Researcher: The target is the hydrogenase maturation nickel metallochaperone HypA from Actinomycetota.

Target sequence: MGEITTFRCTDCGYESAAIRWGVSVTDPRRRFLPAQCLSCKEYVEVDLTGADLLVDDFFCPTCGAQVFFVERADAYACPKCGGTHVGPHQGPAYW

Starting antibody Fv, numbered sequentially along each chain: VH: QVQLVQSGAEVKKPGASVKVSCKAFGYQFINREIHWVRQAPGQGLEWVGWIYPVFGDTNYAQKFQGRVTMTRDTSISTAYMELSRLRSDDTAVYYCARSSPLRNILYIWGQGTMVTVSS VL: DIQMTQSPSSVSASVGDRVTIACRASESIDDDLNWYQQRPGKAPQLLIYAASELVSGVPSRFSGSGSGTDFTLTINSLQPEDFATYYCQQDYDDTVTFGGGTKLEIK

Co-folded model of the target and the binder:
């Protein structure tokens, strides 16, 4: 189910933009996942719609740098303070 | 073209160490796990572990914990596996393989490196 | 640790036969099961991922099924190039476990 999430740091109050996470409830071909940019450090959404998940690379939609998917990380770093008390906060809306 | 190219065959004596390299071409090296999988002659596939190049963190199969060290050099897109205190039953072909972005599905494989341990 | 049990260890078959290979996980792994083909002297090649998803370019005579603990790879109408060793592999947790392999030999 497609949810809308923000990443929040409890140490410094950092909050990401809204991020689509999952498969669209109206179009199962549309899929987004949260990632963290290796350059700008922001939490971003990455569009996986139509991607070849065996081979394709994925990039930050803002700056074009490499990303890593949040689901593959052991801990999240805050882009503002560098602390590790960042977590997802699911909003009430779906997409 | 996505490709993994491994270092050449090694012959070692028991008690020595071996370090195998795996150089990546044609993709974003740092954001995919590199797995190491070995295969003794006539035997099945055995997972050794993975390294995630962006952070350098590793996960080793319990059997190899304490004898294997996986590293990388991101400036040359190369992963390494070092196995110490070699025994004759470490004789195998050692493969590197790249994970898919979201799961440990191993689609791209290196050509393999034969490591022979003999007295 | 998740253990993968593959059967049979070998099978003899003829061109045109239908072959089924089984893989069993020691605990439920949902559909997190992949199948590989390996020819002698070559690296393994991915055939199927997520239990049933056929890799692009793999012939449609290959199919996978199952979920939970019991999985099968089916090869319909065997061709000469299908005589190889087949491995299942779990990716349910952050580790990897392979089955023991099934060698498919020409009769």
């Amino acid at each position: 189910m497609g949810e809308i999430t923000t990443f929040r740091c409890t140490d410094c109050g950092y909050e990401s933009a809204a991020i689509r996470w999952g498969v669209s409830v109206t179009d199962p071909r549309r899929r987004f996942l949260p990632a963290q940019c290796l350059s700008c450090k922001e939490y971003v959404e990455v569009d996986l719609t139509g991607a070849d998940l065996l081979v394709d690379d994925f990039f930050c939609p803002t700056c074009g740098a490499q990303v890593f998917f949040v689901e593959r990380a052991d801990a999240y770093a805050c882009p503002k303070c560098g602390g590790t008390h960042v977590g997802p906060h699911q909003g009430p809306a779906y997409w | 073209q996505v490709q993994l190219v491994q270092s050449g065959a090694e012959v070692k004596k028991p008690g020595a160490s071996v370090k195998v390299s795996c150089k990546a071409f044609g993709y974003q090296f740092i954001n995919r796990e590199i797995h190491w999988v070995r295969q003794a002659p006539g035997q099945g596939l055995e997972w050794v572990g993975w390294i995630y190049p962006v952070f350098g963190d590793t996960n080793y199969a319990q059997k190899f914990q304490g004898r294997v060290t996986m590293t990388r050099d991101t400036s040359i897109s190369t992963a390494y596996m070092e196995l110490s205190r070699l025994r004759s039953d470490d004789t195998a072909v050692y493969y590197c393989a790249r994970s898919s972005p979201l799961r440990n599905i191993l689609y791209i494989w290196g050509q393999g490196t034969m490591v022979t341990v003999s007295s | 640790d998740i253990q993968m049990t593959q059967s049979p260890s070998s099978v003899s078959a003829s061109v045109g036969d239908r072959v089924t290979i089984a893989c069993r996980a020691s605990e439920s792994i949902d559909d997190d099961l992949n199948w590989y083909q390996q020819r002698p002297g070559k690296a393994p090649q991915l055939l199927i991922y997520a239990a049933s998803e056929l890799v692009s370019g793999v012939p449609s005579r290959f199919s996978g099924s199952g979920s939970g603990t019991d999985f099968t790879l089916t090869i319909n109408s065997l061709q000469p190039e299908d005589f190889a060793t087949y491995y299942c592999q779990q990716d349910y947790d952050d580790t990897v476990t392979f089955g023991g392999g099934t060698k498919l030999e020409i009769k």

Modeller: Every structure and binding verdict here comes from a prediction of the interface, not from a measurement.

Researcher: The first trial pairs heavy-chain Q28A and N31Q. Q28 lies against target D57, F59 and Q66, and N31 hydrogen-bonds to the backbone of target V67. Is the variant worth synthesizing for tighter binding?

Modeller: Likely yes. It is predicted to bind better and becomes the current lead. A28 gives up target F59 but keeps a backbone hydrogen bond to D57. Q31 bonds to the backbones of both target F58 and V67 and rests against F58. Its longer reach may help, though the two substitutions aren't separated.

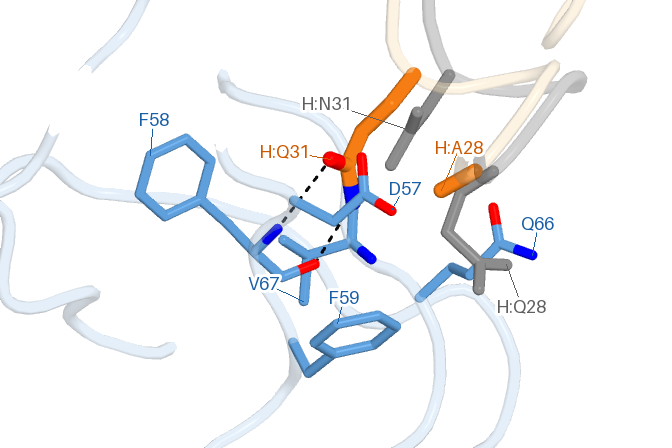
Heavy-chain Q28A and N31Q, with old side chains gray, new ones orange, and target D57, F58, F59, Q66 and V67 blue. In every panel, a dashed line is a polar contact in that particular model; the text counts only contacts that most of the models share.

Researcher: Heavy-chain Q31G removes the side chain bridging target F58 and V67. What happens to binding?

Modeller: Predicted binding decreases. Glycine only grazes target Q66, and both hydrogen bonds disappear, which suggests that the glutamine bridge matters.

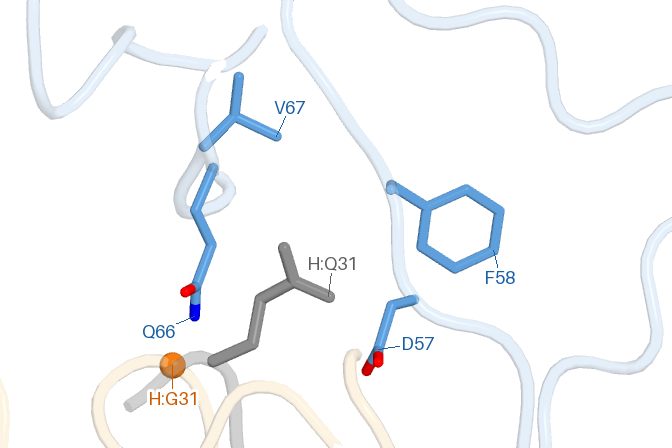
Heavy-chain Q31G beside target F58, Q66 and V67.

Researcher: Heavy-chain Q31D replaces the same bridge, while heavy-chain Y52W enlarges a ring touching target R72. Could they weaken the interaction?

Modeller: Yes, they are expected to weaken it. W52 adds contact with target F68 and A73, but D31 hardly reaches Q66 and V67. Aspartate is shorter and lacks glutamine's hydrogen-bond donor, a plausible cause, although the tryptophan may contribute.

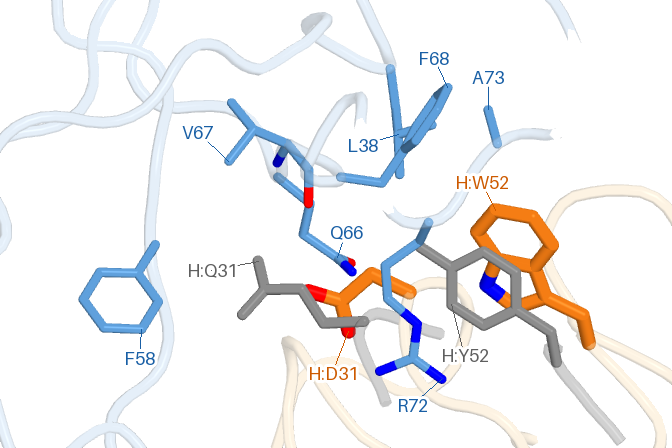
Heavy-chain Q31D and Y52W with target F58, V67, F68, R72 and A73.

Researcher: Heavy-chain P101 touches target L53 and F69, and its backbone bonds to R72. Light-chain T95 has no stable contact. Would P101V with T95P leave this antibody worse at holding its target, or better?

Modeller: Neither, by prediction, so they aren't kept. V101 makes a backbone-to-backbone hydrogen bond with target L53 and sits against F58 and F69, but loses the R72 bond. These changes may cancel out. P95 remains uninvolved.

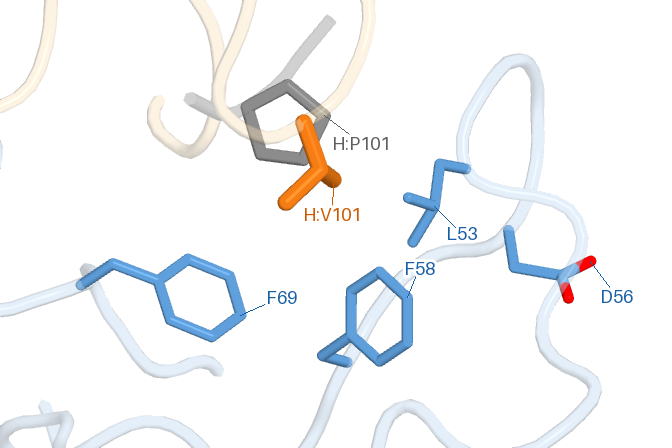
Heavy-chain P101V among target L53, F58 and F69.

Researcher: Heavy-chain F55 rests on target F68. Does F55I compromise binding relative to the current lead?

Modeller: Yes, modelled binding suffers. Isoleucine loses target F68 and only brushes A73. Being hydrophobic seems insufficient here, perhaps because it takes the ring's reach and flat face to meet F68.

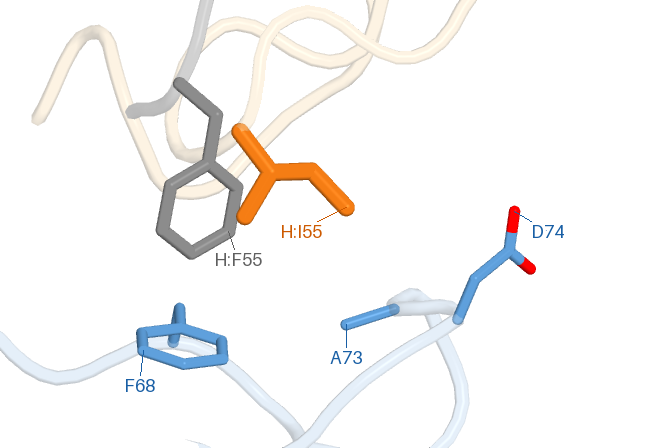
Heavy-chain F55I near target F68, A73 and D74.

Researcher: Heavy-chain Q31Y puts a ring in place of the amide bonded to target F58 and V67. Does this variant outperform the current lead?

Modeller: No, it is predicted to underperform by a wide margin. Tyrosine contacts target L38, Q66, V67 and F68 but makes neither hydrogen bond, and heavy-chain A28 loses its hold on target D57 and Q66. The bulk probably displaces this part of CDR-H1.

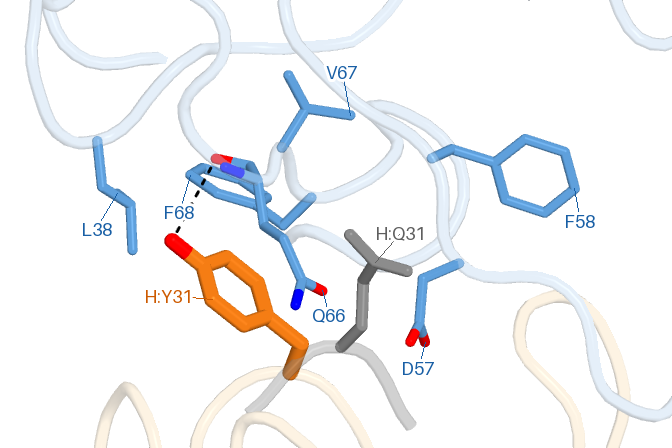
Heavy-chain Q31Y with target L38, F58, Q66, V67 and F68.

Researcher: Heavy-chain Y27 only skims target D57. Is Y27F worth making if I want tighter binding?

Modeller: No, it is expected to bind worse. Phenylalanine skims the same residue, so direct contacts don't explain the result. The effect may be indirect, since contacts shift elsewhere, with heavy-chain V54 moving from target F68 to L38.

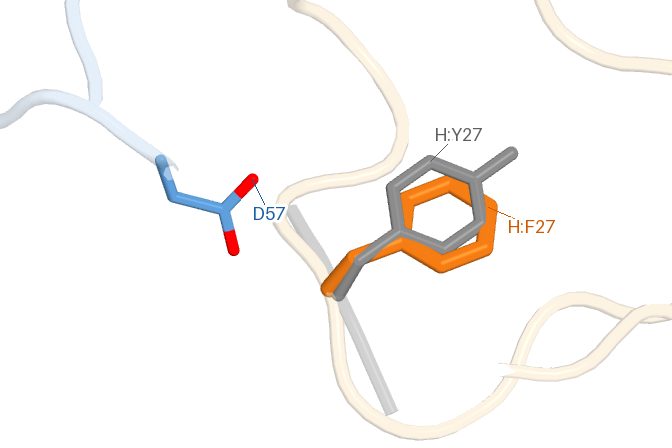
Heavy-chain Y27F beside target D57.

Researcher: Heavy-chain A28 touches target D57 and Q66, and heavy-chain Y107 covers target L54 and V55. If I introduce A28R and Y107V, what happens to binding?

Modeller: Computed binding falls sharply. R28 reaches target F59 but loses the backbone hydrogen bond to D57, while V107 keeps target L54 and loses V55. Either a disturbed CDR-H1 or thinner hydrophobic cover could be responsible.

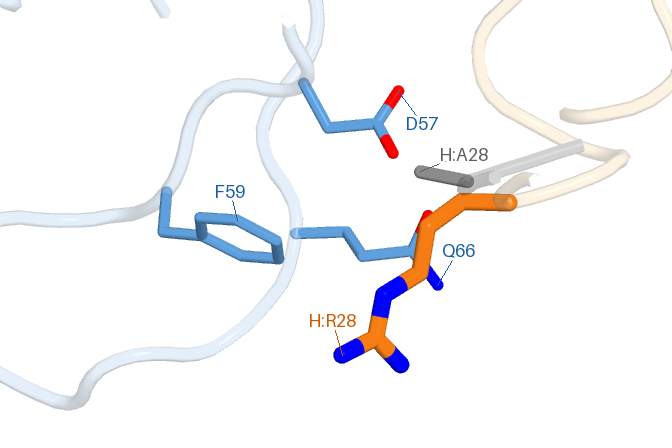
Heavy-chain A28R with target D57, F59 and Q66.

Researcher: Heavy-chain Q31 bridges target F58 and V67, and the backbone of heavy-chain R103 bonds to target R72. Could Q31W with R103Y weaken the interaction?

Modeller: Yes, predicted binding is far weaker. The model cannot place this variant reliably, so there are no new contacts to read. Crowding at position 31 would fit the tyrosine result, but R103Y may share the blame.

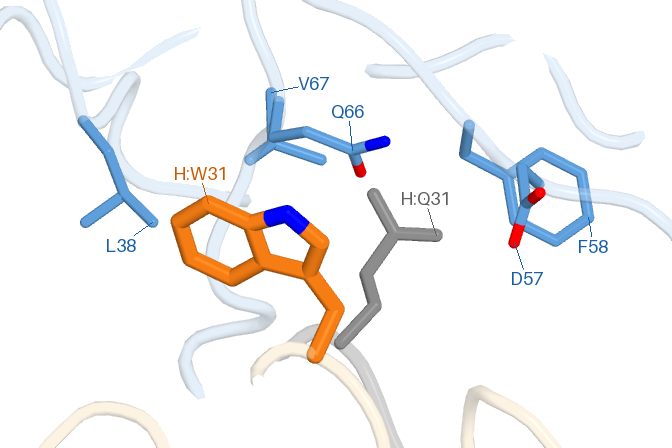
Heavy-chain Q31W with target L38, F58, Q66 and V67.

Researcher: Light-chain Y49 and V55 both lie against target L54. Hypothetically, would Y49W with V55F give a better binder or a worse one?

Modeller: Worse, in the prediction. Both still touch target L54, and the phenylalanine adds target V55. However, light-chain L46 loses its contact with target L54, and heavy-chain R98 loses its bond to that residue's backbone. The larger side chains may overfill the pocket around this leucine.

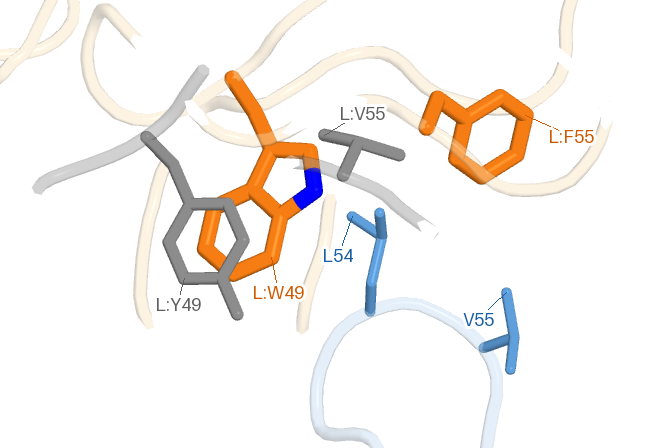
Light-chain Y49W and V55F around target L54 and V55.

Researcher: Heavy-chain E33 lies against target R72 and forms a salt bridge with it. Does E33H compromise binding?

Modeller: No, it is a predicted improvement and becomes the current lead. Histidine stays against target R72 and hydrogen-bonds to it, and heavy-chain S99 gains a bond to R72 too. A neutral histidine can accept a hydrogen bond while offering a flat face, which may suit this arginine better than an opposite charge does.

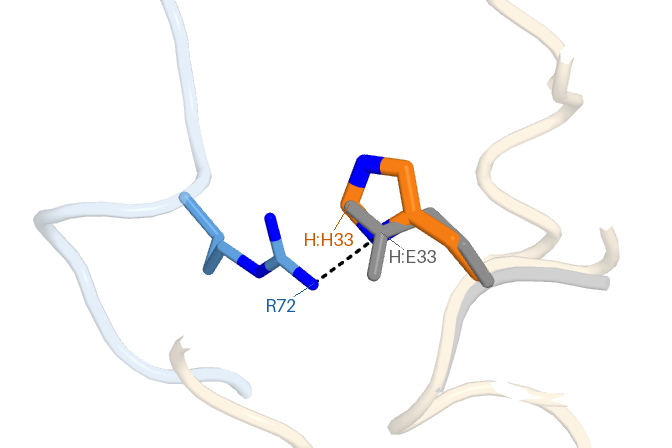
Heavy-chain E33H beside target R72.

Researcher: Heavy-chain R32 bonds to the backbones of target L53, L54 and D56, and light-chain Y49 touches target L54. Is it fair to say that R32Y with Y49I outperforms the current lead?

Modeller: No, it underperforms in the model. Y32 bonds to target D57 and the D56 backbone but not to L53 or L54, and I49 makes no lasting contact. Both substitutions loosen the hold around target L54, so either could explain the loss.

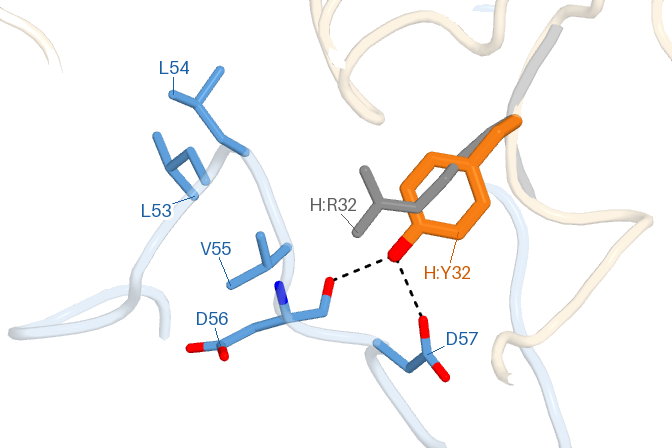
Heavy-chain R32Y along target L53, L54, V55, D56 and D57.

Researcher: Heavy-chain I30 touches target L38 and Q66, while heavy-chain P101 now meets target L53, F58 and F69 and bonds to R72. Is I30L with P101V worth synthesizing?

Modeller: Likely yes. Predicted binding improves, and both join the current lead. Each keeps those contacts and adds a backbone hydrogen bond, L30 to target Q66 and V101 to target L53. Valine has the backbone NH that proline lacks, which probably allows the latter bond. Still, P101V brought no gain in its earlier pairing, so neither substitution earns sole credit.

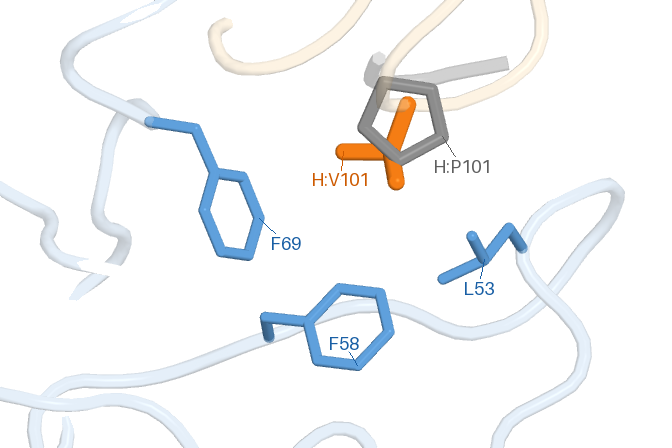
Heavy-chain P101V with target L53, F58 and F69.

Researcher: Heavy-chain N104 hydrogen-bonds to target R72, and heavy-chain I105 touches target L54. What happens to binding with N104Y and I105E?

Modeller: It is predicted to stay put, and the current lead stands. Both new residues keep those contacts. Heavy-chain H33, S99 and S100 lose bonds to target R72 while heavy-chain L102 gains one, so this network seems able to rearrange.

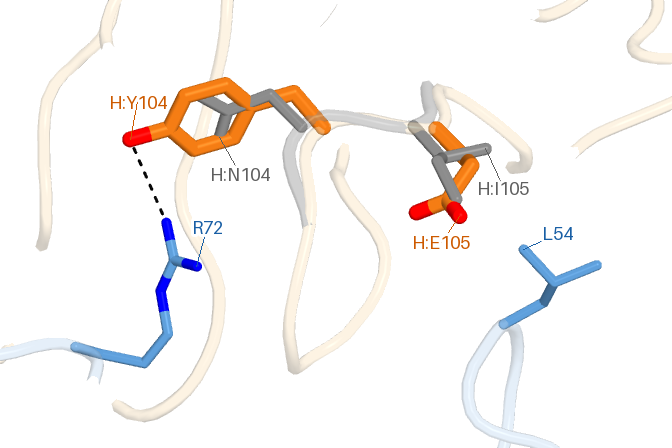
Heavy-chain N104Y and I105E with target L54 and R72.

Researcher: Heavy-chain L30 contacts target L38 and Q66. Heavy-chain S100 touches target L54, and its backbone bonds to R72. Could L30D with S100G weaken the interaction?

Modeller: Yes, it is expected to weaken greatly. D30 has no stable contact, G100 only brushes target L53 and L54, and the binder shifts, pulling heavy-chain A28 off target D57 and Q66. A charge near target L38, a floppier CDR-H3, or both could be the cause.

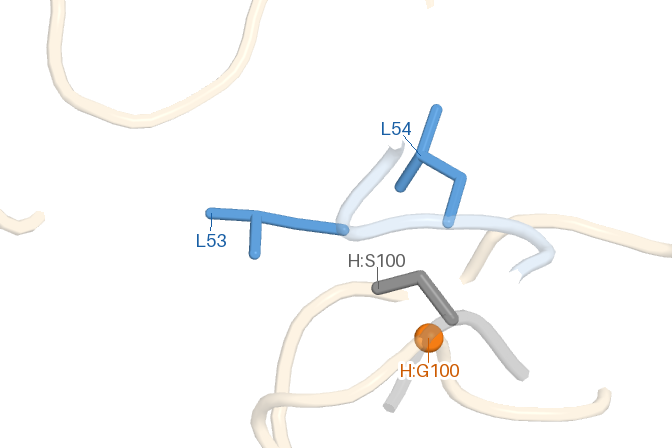
Heavy-chain S100G near target L53 and L54.

Researcher: Heavy-chain S99 bonds to target R72, and heavy-chain L102 nestles among target L33, L53, F69 and E71. Do S99G and L102R compromise binding?

Modeller: Yes, severely, according to the prediction. G99 loses contact. R102 still touches target L33 and F69 but brings its positive charge close to target R31. Repulsion in a largely hydrophobic site is a likely factor, possibly compounded by the lost serine bond.

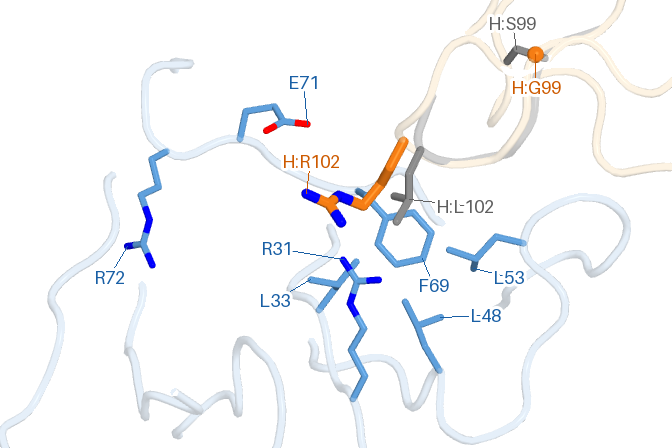
Heavy-chain S99G and L102R with target R31, L33, L53, F69 and R72.

Researcher: Heavy-chain L30G removes the side chain against target L38 and Q66, and heavy-chain H33W replaces a partner of target R72. Does this pair outperform the current lead?

Modeller: No, its computed binding is far poorer. G30 falls out of contact, W33 lies on target F68 instead of R72, and the binder shifts. Lost packing at position 30 and excess bulk at 33 are both plausible reasons.

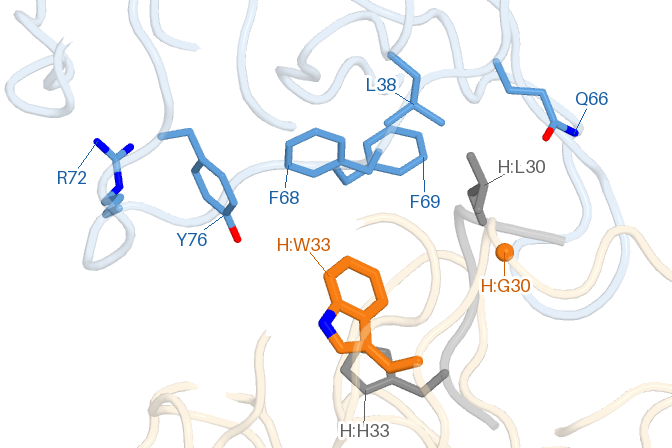
Heavy-chain L30G and H33W with target L38, Q66, F68 and R72.

Researcher: Heavy-chain R32 now bonds to the target backbone from L53 through D56 and forms a salt bridge with D57. Heavy-chain L30 still meets target L38 and Q66. Would L30T with R32M be better or worse?

Modeller: Neither. Predicted binding is about level, so the current lead stays. T30 hydrogen-bonds to target Q66, and M32 rests against target D57 without arginine's polar bonds. New contacts elsewhere may compensate, including a bond from heavy-chain R98 to the backbone of target V55.

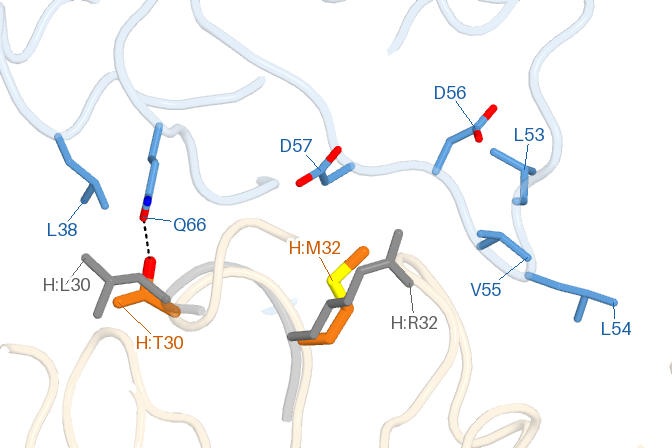
Heavy-chain L30T and R32M with target L38, L53 through D57, and Q66.

Researcher: Which design is best overall?

Modeller: The one carrying heavy-chain Q28A, I30L, N31Q, E33H and P101V. It is predicted to bind far better than the start, with a confidently modelled interface.

Its sequence is: VH: QVQLVQSGAEVKKPGASVKVSCKAFGYAFLQRHIHWVRQAPGQGLEWVGWIYPVFGDTNYAQKFQGRVTMTRDTSISTAYMELSRLRSDDTAVYYCARSSVLRNILYIWGQGTMVTVSS VL: DIQMTQSPSSVSASVGDRVTIACRASESIDDDLNWYQQRPGKAPQLLIYAASELVSGVPSRFSGSGSGTDFTLTINSLQPEDFATYYCQQDYDDTVTFGGGTKLEIK

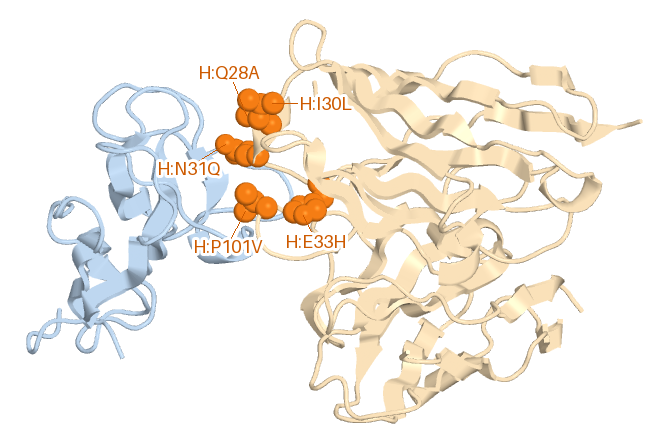
The whole final complex, with the target pale blue, the binder pale orange, and side chains that differ from the start as orange spheres.

Researcher: What does this target want from a binder?

Modeller: The predictions favor glutamine at heavy-chain 31 to bridge the backbones of target F58 and V67, histidine over glutamate at heavy-chain 33 against target R72, and an aromatic ring at heavy-chain 55 on target F68. Single substitutions support those choices, along with keeping heavy-chain Y27.

Paired substitutions suggest the rest. In the heavy chain, they favor a small residue at 28, leucine at 30 beside target L38, and hydrophobic V101 and L102 in the patch formed by target L33, L53, F58 and F69. Target L54 appears best enclosed by heavy-chain Y107 with light-chain L46, Y49 and V55. Heavy-chain 32, 104 and 105 tolerate some change, as does 30 with threonine.

The predictions disfavor glycine, aspartate or large rings at heavy-chain 31. Less certainly, they argue against glycine or aspartate at heavy-chain 30, tryptophan at 33, glycine at 99 or 100, positive charge near target R31, and bulkier light-chain rings around target L54.